# Designing a nanobody against ribosomal protein bS20

Target, bacterial small ribosomal subunit protein bS20: MANIKSQIKRNRQNEKRRLRNRTVRGTARTAVNNARKVVETGKPESKEAVMKAISMLDKAAEKGVIHKNNAARRKSRLMKHLAALTGKSE

Starting nanobody (VHH): QVQLQESGGGLVQPGGSLRLSCAASGSGFRIIESGWYRQTPGNQRELVATINKDGEIRYADSLKGRFTISRENAENTVYLQMNSLKPEDTAIYYCKYAVALSSDDYRGYWGQGTQVTVSS

This is the structural model for those sequences.
């Protein structure tokens, strides 16, 4: 059994982890939403925005904040949308 | 499905003008961006001009001032006015539409290409 001092330390560490994970998940969601918006404008910044969203999704998956299958699915969709704009589609 | 119809190409003398048009027909799509590209043998297609859904226009730097892109929203048609044509403008010109078929289904469509030849 953990003593009361050990429980207090563990609780503080758990709260820090929860805040960090919420921030990582929110950053990834914001980057994905921004990439979707920029792709829809057709502006040349779309590639940069998509690559930033991919990086944030990879980081979130590496930290276990989102499932890797979810990250892969979102990345694939973003890349397909970018291809429609860059002239790689047929 | 989206179907594209290009017209307006041909042979013109240096200093002349041509107007290309490209109409998109069909249903079930929303236009994100439309524009024009060109290609010479052995080279990659290069951007000429685009216009996005918000009306923002982009030109290749080397062509700014001679070429004008415009569109007719009611007809889903994009135009390229080409003035002061030079022999180096000789190429196959392609229209392109980037469209959304749904909130998560985006497609790019190319015209079949129209030859523009500038020769004295």
């Amino acid at each position: 059994m953990a003593n009361i001092k050990s429980q207090i330390k563990r609780n503080r560490q758990n709260e820090k982890r929860r805040l960090r994970n919420r921030t990582v998940r929110g950053t990834a969601r914001t980057a994905v939403n921004n990439a979707r918006k920029v792709v829809e404008t057709g502006k040349p910044e779309s590639k940069e925005a998509v690559m930033k969203a991919i990086s944030m999704l990879d980081k979130a998956a590496e930290k276990g904040v989102i499932h890797k299958n979810n990250a892969a699915r979102r990345k694939s969709r973003l890349m397909k949308h970018l291809a429609a704009l860059t002239g790689k589609s047929e | 499905q989206v179907q594209l119809q290009e017209s307006g190409g041909g042979l013109v003398q240096p200093g002349g003008s041509l107007r290309l048009s490209c109409a998109a027909s069909g249903s079930g799509f929303r236009i994100i961006e439309s524009g024009w590209y060109r290609q010479t043998p052995g080279n990659q297609r290069e951007l000429v001009a685009t216009i996005n859904k918000d009306g923002e226009i982009r030109y290749a730097d080397s062509l700014k001032g001679r070429f004008t892109i415009s569109r007719e929203n009611a007809e889903n048609t994009v135009y390229l006015q080409m003035n002061s044509l030079k022999p180096e403008d000789t190429a196959i010109y392609y229209c392109k539409y980037a469209v959304a078929l749904s909130s998560d289904d985006y497609r790019g469509y190319w015209g079949q290409g129209t030859q523009v030849t500038v020769s004295s």

The site comprises the target's helical residues R36, V39, E40, T41, R77, H81, A84, L85 and T86, and its loop residues G42, K43, P44 and G87. Numbering runs sequentially along each chain and follows no antibody scheme. All structures and outcomes here are computed, and none has been tested experimentally.

Each candidate is made from the running best and compared with it. Substitutions are always in the nanobody.

## 1. I32N

What happens when I32 in CDR1 becomes a polar asparagine?

Result: Computed binding goes down. The original isoleucine rests against the target's E40 and L85, whereas the candidate cannot be placed reliably. An amide may be a poor replacement for hydrocarbon here. The starting design remains the running best.

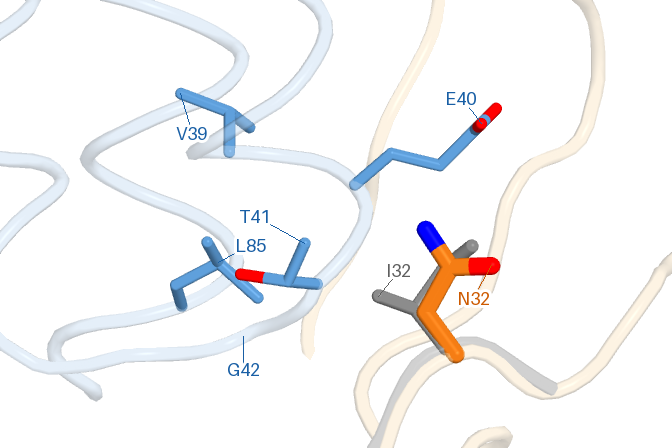
I32N is laid onto the earlier design's pose near target E40 and L85, with the old side chain gray, the new one orange and target residues blue. These views use one predicted model apiece and draw its polar contacts as dashes; only those that persist from model to model count as bonds in the text.

## 2. I32M

How does methionine fare at the same position?

Result: Computed binding falls, and I32 stays. No dependable pose emerges to show whether the contacts with target E40 and L85 survive. Methionine is hydrophobic but longer and unbranched, so shape may matter as well as polarity.

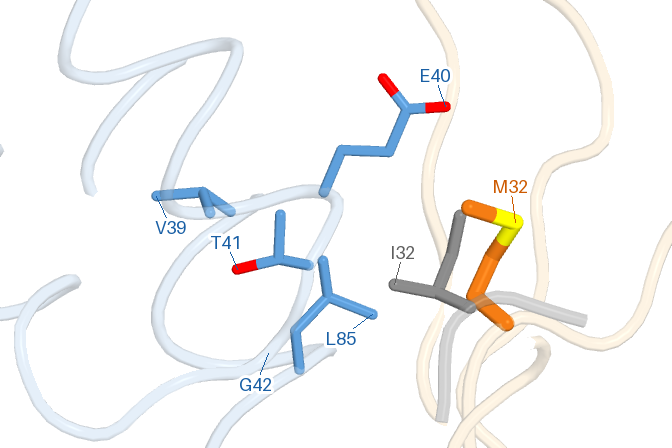
I32M is shown with target V39, E40, T41, G42 and L85.

## 3. Y106H + G108Y

What follows if CDR3 takes a smaller ring at 106 and gains a ring at 108?

Result: The pair lowers computed binding and is dropped. In the running best, Y106 hydrogen-bonds to target E40 and lies against H81, while G108 only grazes target A84 and E90. The candidate's pose is uncertain, and neither substitution can be singled out.

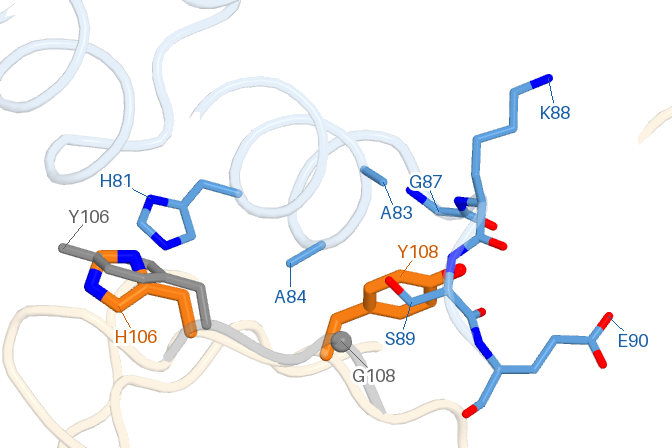
Y106H + G108Y is laid onto the earlier design's pose near target H81, A84, G87 and E90.

## 4. Y106L + G108L

What about leucine at both of these CDR3 positions?

Result: Computed binding goes down, again without a trustworthy pose. Leucine cannot form tyrosine's hydrogen bond to target E40, and at 108 it adds bulk where glycine has no side chain. Either could matter, and the starting design is kept.

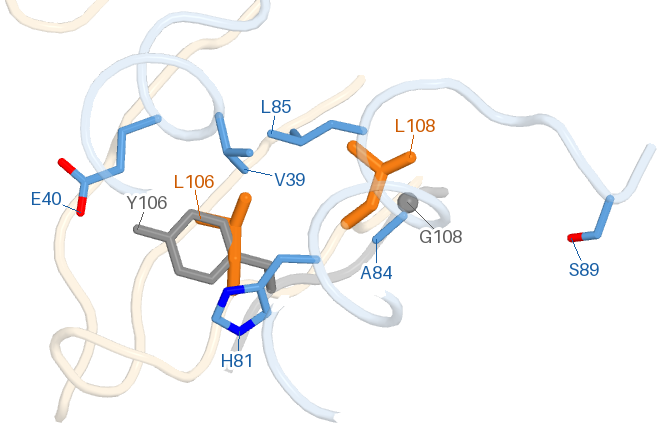
Y106L + G108L is shown near target V39, E40, H81 and A84.

## 5. E33Q + D54L

What is the effect of replacing acidic residues in CDR1 and CDR2?

Result: Computed binding goes up, and this candidate becomes the running best. E33 only skims target G42 and L85, but Q33 hydrogen-bonds to the G42 backbone and presses against L85. D54 has no consistent partner, whereas L54 meets target T41. The nanobody's N52 also gains a hydrogen bond to the G42 backbone, although its R30 loses a salt bridge with target E40.

Glutamine can donate hydrogen bonds that glutamate cannot, and leucine offers a nonpolar surface to threonine's methyl group. Both are plausible contributions, but their shares are unknown.

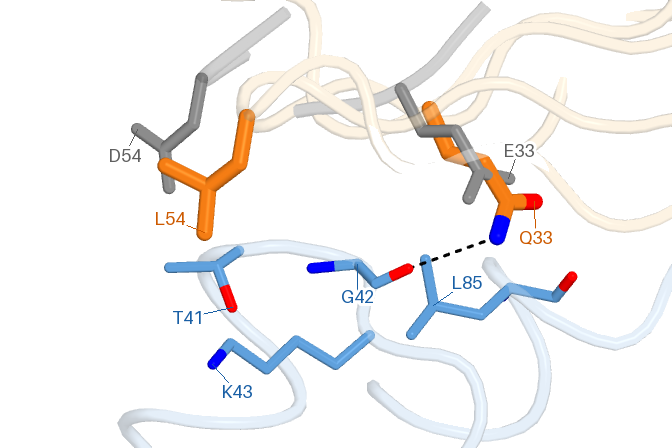
E33Q + D54L is shown with target T41, G42, K43 and L85.

## 6. I32T + Y106H

How does threonine at 32 in CDR1 combine with histidine at 106 in CDR3?

Result: Computed binding drops, so the running best is unchanged. I32 lightly brushes target V39 through G42 and L85, while T32 settles against E40. H106 keeps tyrosine's contacts with target E40 and H81 but not V39. Elsewhere, the nanobody's L54 reaches target K43, and its Q33 loses the hydrogen bond to G42. That loss may contribute, though it cannot be assigned to either substitution.

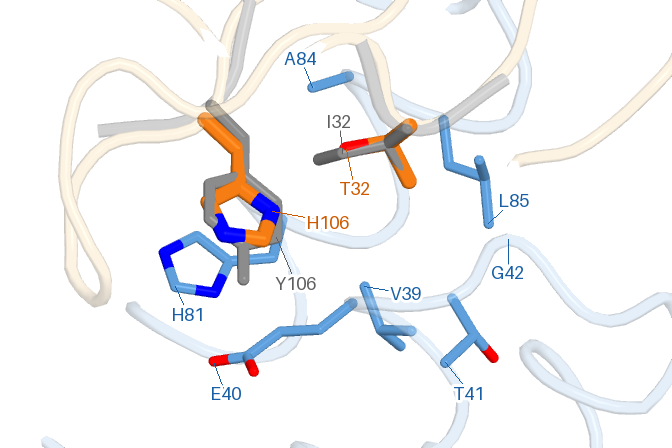
I32T + Y106H is shown near target V39, E40, G42 and H81.

## 7. K96L

What happens when leucine replaces the lysine at the base of CDR3?

Result: Computed binding rises, and K96L is carried forward. K96 hydrogen-bonds to the backbone of target A84 and L85 and touches G87. Leucine gives up those bonds and fits against T86 and G87.

The nanobody's Q33 now hydrogen-bonds to the target's L85 backbone, losing its G42 bond and its packing with L85. Framework residue W110 gains a hydrogen bond to the target's G87 backbone, and L54 reaches target K43. A neutral side chain may suit this helix end because it avoids burying a charge and leaves backbone groups free for other partners.

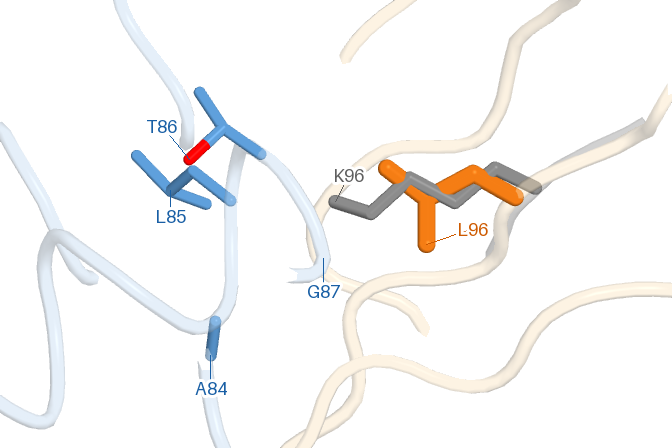
K96L is shown with target A84, L85, T86 and G87.

## 8. N52Q + L54N

How does CDR2 respond to a longer amide at 52 and a new amide at 54?

Result: Computed binding falls sharply, and the pair is discarded. In the running best, N52 sits against target G42 and hydrogen-bonds to its backbone, while L54 lies along T41 and K43. The candidate has no reliable pose. Glutamine's extra length could spoil the hydrogen bond, or asparagine could fail to replace leucine's nonpolar surface.

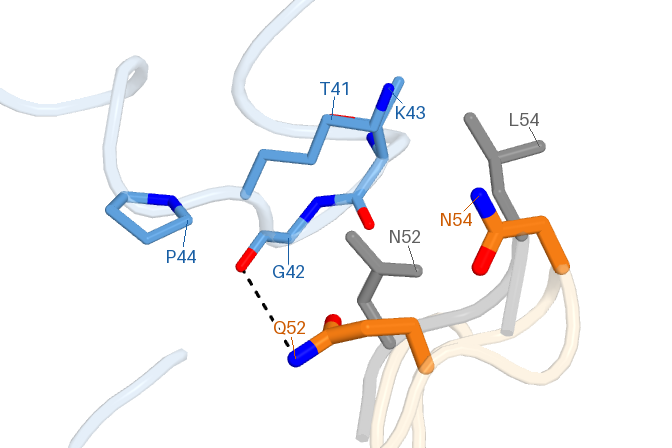
N52Q + L54N is shown with target T41, G42, K43 and P44.

## 9. L96R + A98F

What do arginine at 96 and phenylalanine at 98 do in CDR3?

Result: Computed binding goes down, and L96 and A98 are retained. R96 hydrogen-bonds to the target's A84 backbone and still touches G87, but lacks leucine's T86 contact. F98 spreads across target V39, A84 and L85, where alanine meets only L85.

The nanobody's I32 shifts from target T41 to E40, its K53 bonds to the E40 backbone, and its E56 meets target K43. Meanwhile, N52 and W110 lose their hydrogen bonds to the target backbone. The larger side chains may disturb the overall fit more than their own contacts repay.

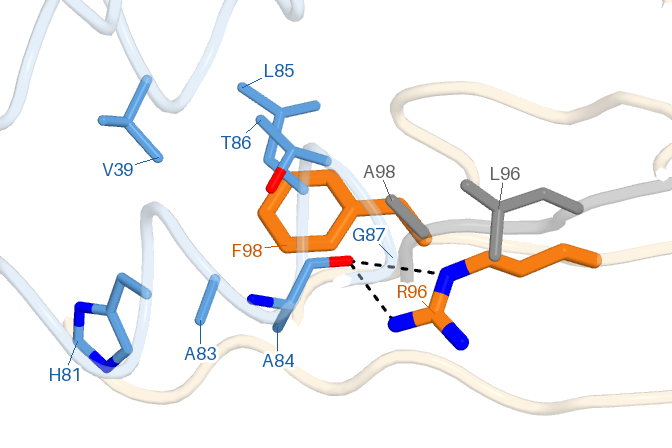
L96R + A98F is shown near target V39, A84, L85, T86 and G87.

## 10. Y106H

What does histidine at 106 in CDR3 do on its own?

Result: Computed binding goes up, making this the running best. Histidine remains against target E40 and H81 but does not reach V39 as tyrosine does. The nanobody's I32 gains contact with target E40, and its E56 loses a salt bridge with target K43.

The smaller ring may fit more comfortably here, though the contacts do not clearly explain the gain. The declines in candidates 3 and 6 may therefore reflect the accompanying substitutions or the earlier backgrounds.

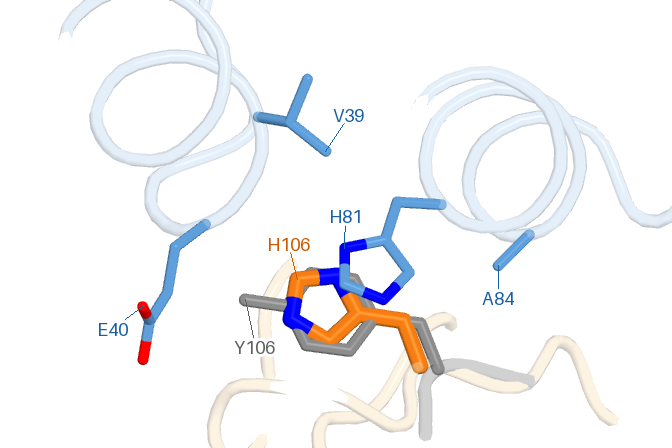
Y106H is shown with target V39, E40, H81 and A84.

## 11. I57L

What changes when I57 in CDR2 becomes its isomer, leucine?

Result: Computed binding stays about level, and I57 is kept. Neither side chain makes lasting contact with the target, which is consistent with a conservative exchange having little effect.

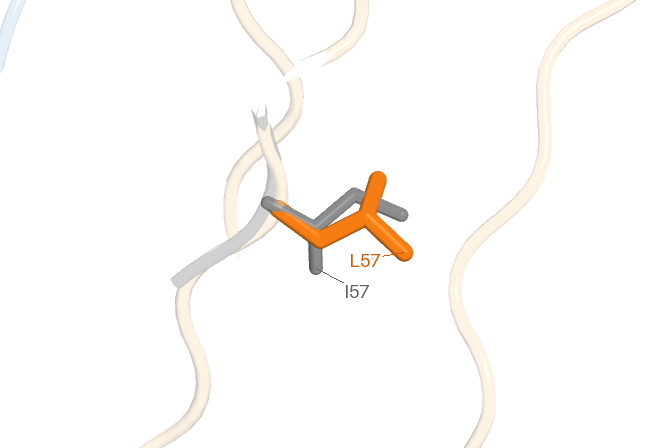
I57L is shown with no target residue close enough to draw.

## 12. L54Q + D104Y

How does glutamine at 54 in CDR2 fare alongside tyrosine at 104 in CDR3?

Result: Computed binding declines, leaving the running best in place. D104 forms salt bridges with target R36 and R77. Tyrosine lies against both arginines and keeps the backbone hydrogen bond to target H81, but has no negative charge to pair with them. Q54 retains target K43 and loses T41, as the nanobody's I32 also loses T41. Lost charge pairing and reduced packing are both plausible causes.

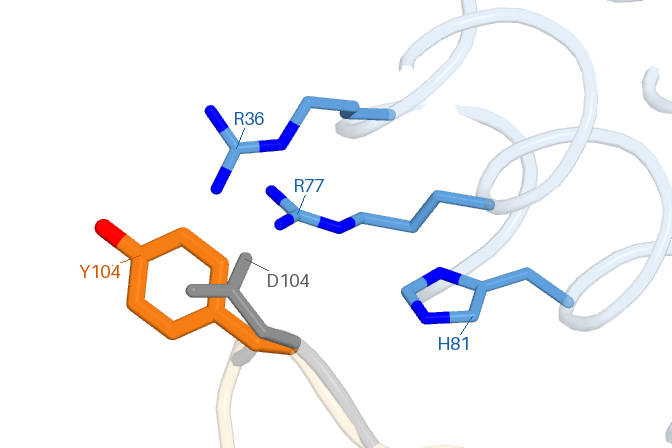
D104Y is shown with target R36, R77 and H81.

## 13. H106Y + G108W

What happens if CDR3 returns to tyrosine at 106 and takes tryptophan at 108?

Result: Computed binding goes down steeply, and neither substitution is kept. Y106 regains target V39 alongside E40 and H81. Where G108 merely grazes target A84, tryptophan covers A83, A84, G87, K88 and S89. The nanobody's A98 also reaches target A84.

However, its I32 loses target T41, and D104 loses its backbone hydrogen bond to target H81. Undoing Y106H probably accounts for part of the fall, and tryptophan's bulk may displace CDR3. A broader contact surface need not mean a better fit.

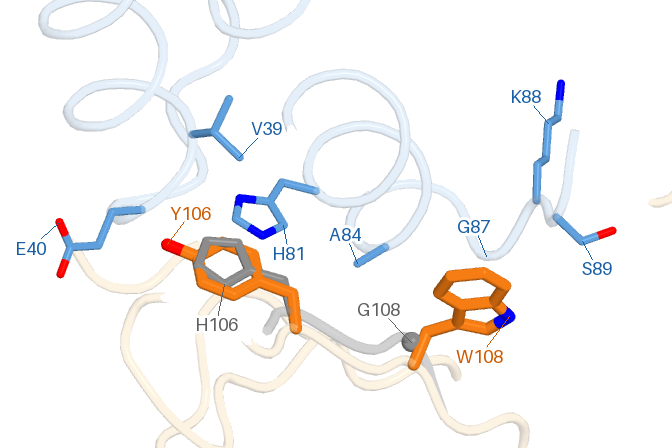
H106Y + G108W is shown near target E40, H81, A84, G87, K88 and S89.

## 14. I32N

How does asparagine at 32 in CDR1 behave in the present running best?

Result: Computed binding falls, so I32 stays. Isoleucine contacts target E40 and T41, while asparagine keeps only E40. The nanobody's L54 also loses target K43. Together with the methionine and threonine candidates, this suggests that the position favors a side chain that is both branched and nonpolar.

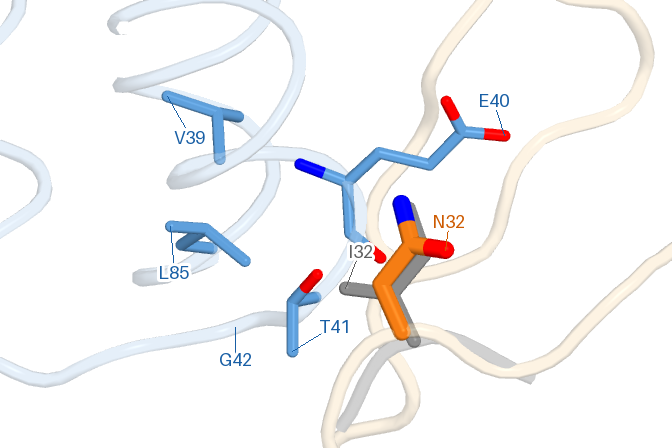
I32N is shown with target V39, E40, T41, G42 and L85.

## 15. L54Y + H106N

What follows from a ring at 54 in CDR2 and a small amide at 106 in CDR3?

Result: There is a large drop in computed binding, and the pair is set aside. Y54 keeps target T41 but loses K43, and N106 keeps target H81 but loses E40. The nanobody's I32 also parts from target T41. Each new side chain seems less able to span its neighbors, though their separate effects are unknown.

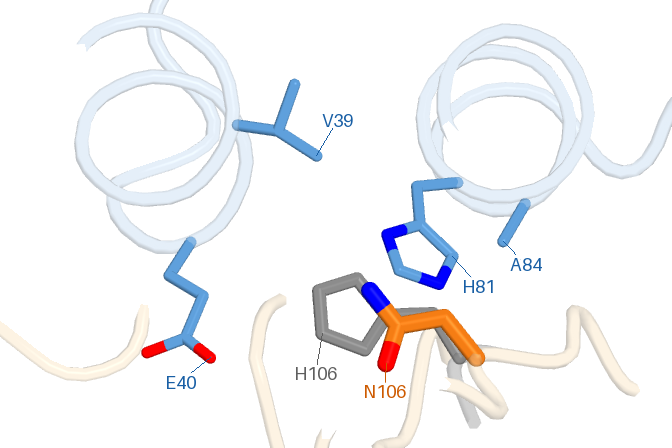
H106N is shown with target V39, E40, H81 and A84.

## 16. A98F

What does phenylalanine at 98 in CDR3 do by itself?

Result: Computed binding plunges, and A98 is retained. Alanine tucks against target L85, whereas the candidate yields no convincing pose. The space probably cannot take a large ring without upsetting the interface, which also fits candidate 9.

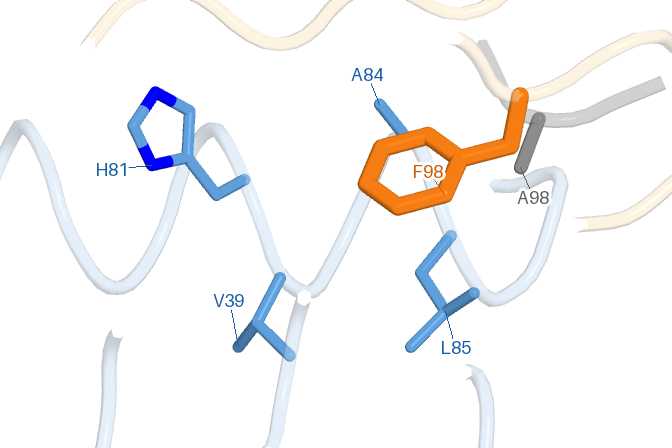
A98F is shown with target V39, H81, A84 and L85.

## The best design

The best design is candidate 10, carrying E33Q + D54L + K96L + Y106H. Its computed binding is far above that of the start, and its interface is predicted with moderate confidence.

Final sequence: QVQLQESGGGLVQPGGSLRLSCAASGSGFRIIQSGWYRQTPGNQRELVATINKLGEIRYADSLKGRFTISRENAENTVYLQMNSLKPEDTAIYYCLYAVALSSDDHRGYWGQGTQVTVSS

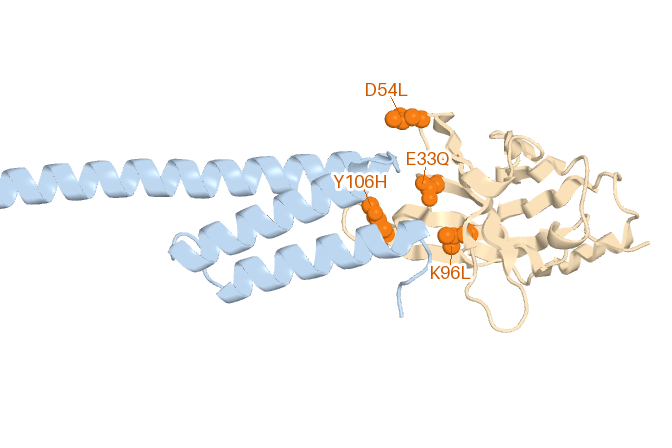
The final complex shows the target in pale blue, the nanobody in pale orange and the side chains that differ from the start as orange spheres.

## What this target wants from a binder

Around target E40 through K43, the predictions favor branched nonpolar side chains at nanobody positions 32 and 54, with N52 bonding to the G42 backbone. In the final model, the nanobody's R30 pairs with target E40, and its K53 forms a backbone-to-backbone hydrogen bond with T41.

Around target L85 through G87, they favor neutral leucine at 96 and small alanine at 98, with Q33 and W110 hydrogen-bonding to the target backbone. Toward target R36, R77 and H81, they favor a negative charge at 104 and histidine's compact ring at 106. Support for 33, 52, 54 and 104 comes only from paired substitutions, and R30, K53 and W110 are never varied.

The predictions argue against asparagine or methionine at 32, a positive charge at 96 and a large ring at 98. Bulk at 108 also looks unfavorable, though it is never tested alone. Overall, they favor modest side chains that preserve neighboring hydrogen bonds over large ones that simply touch more of the target.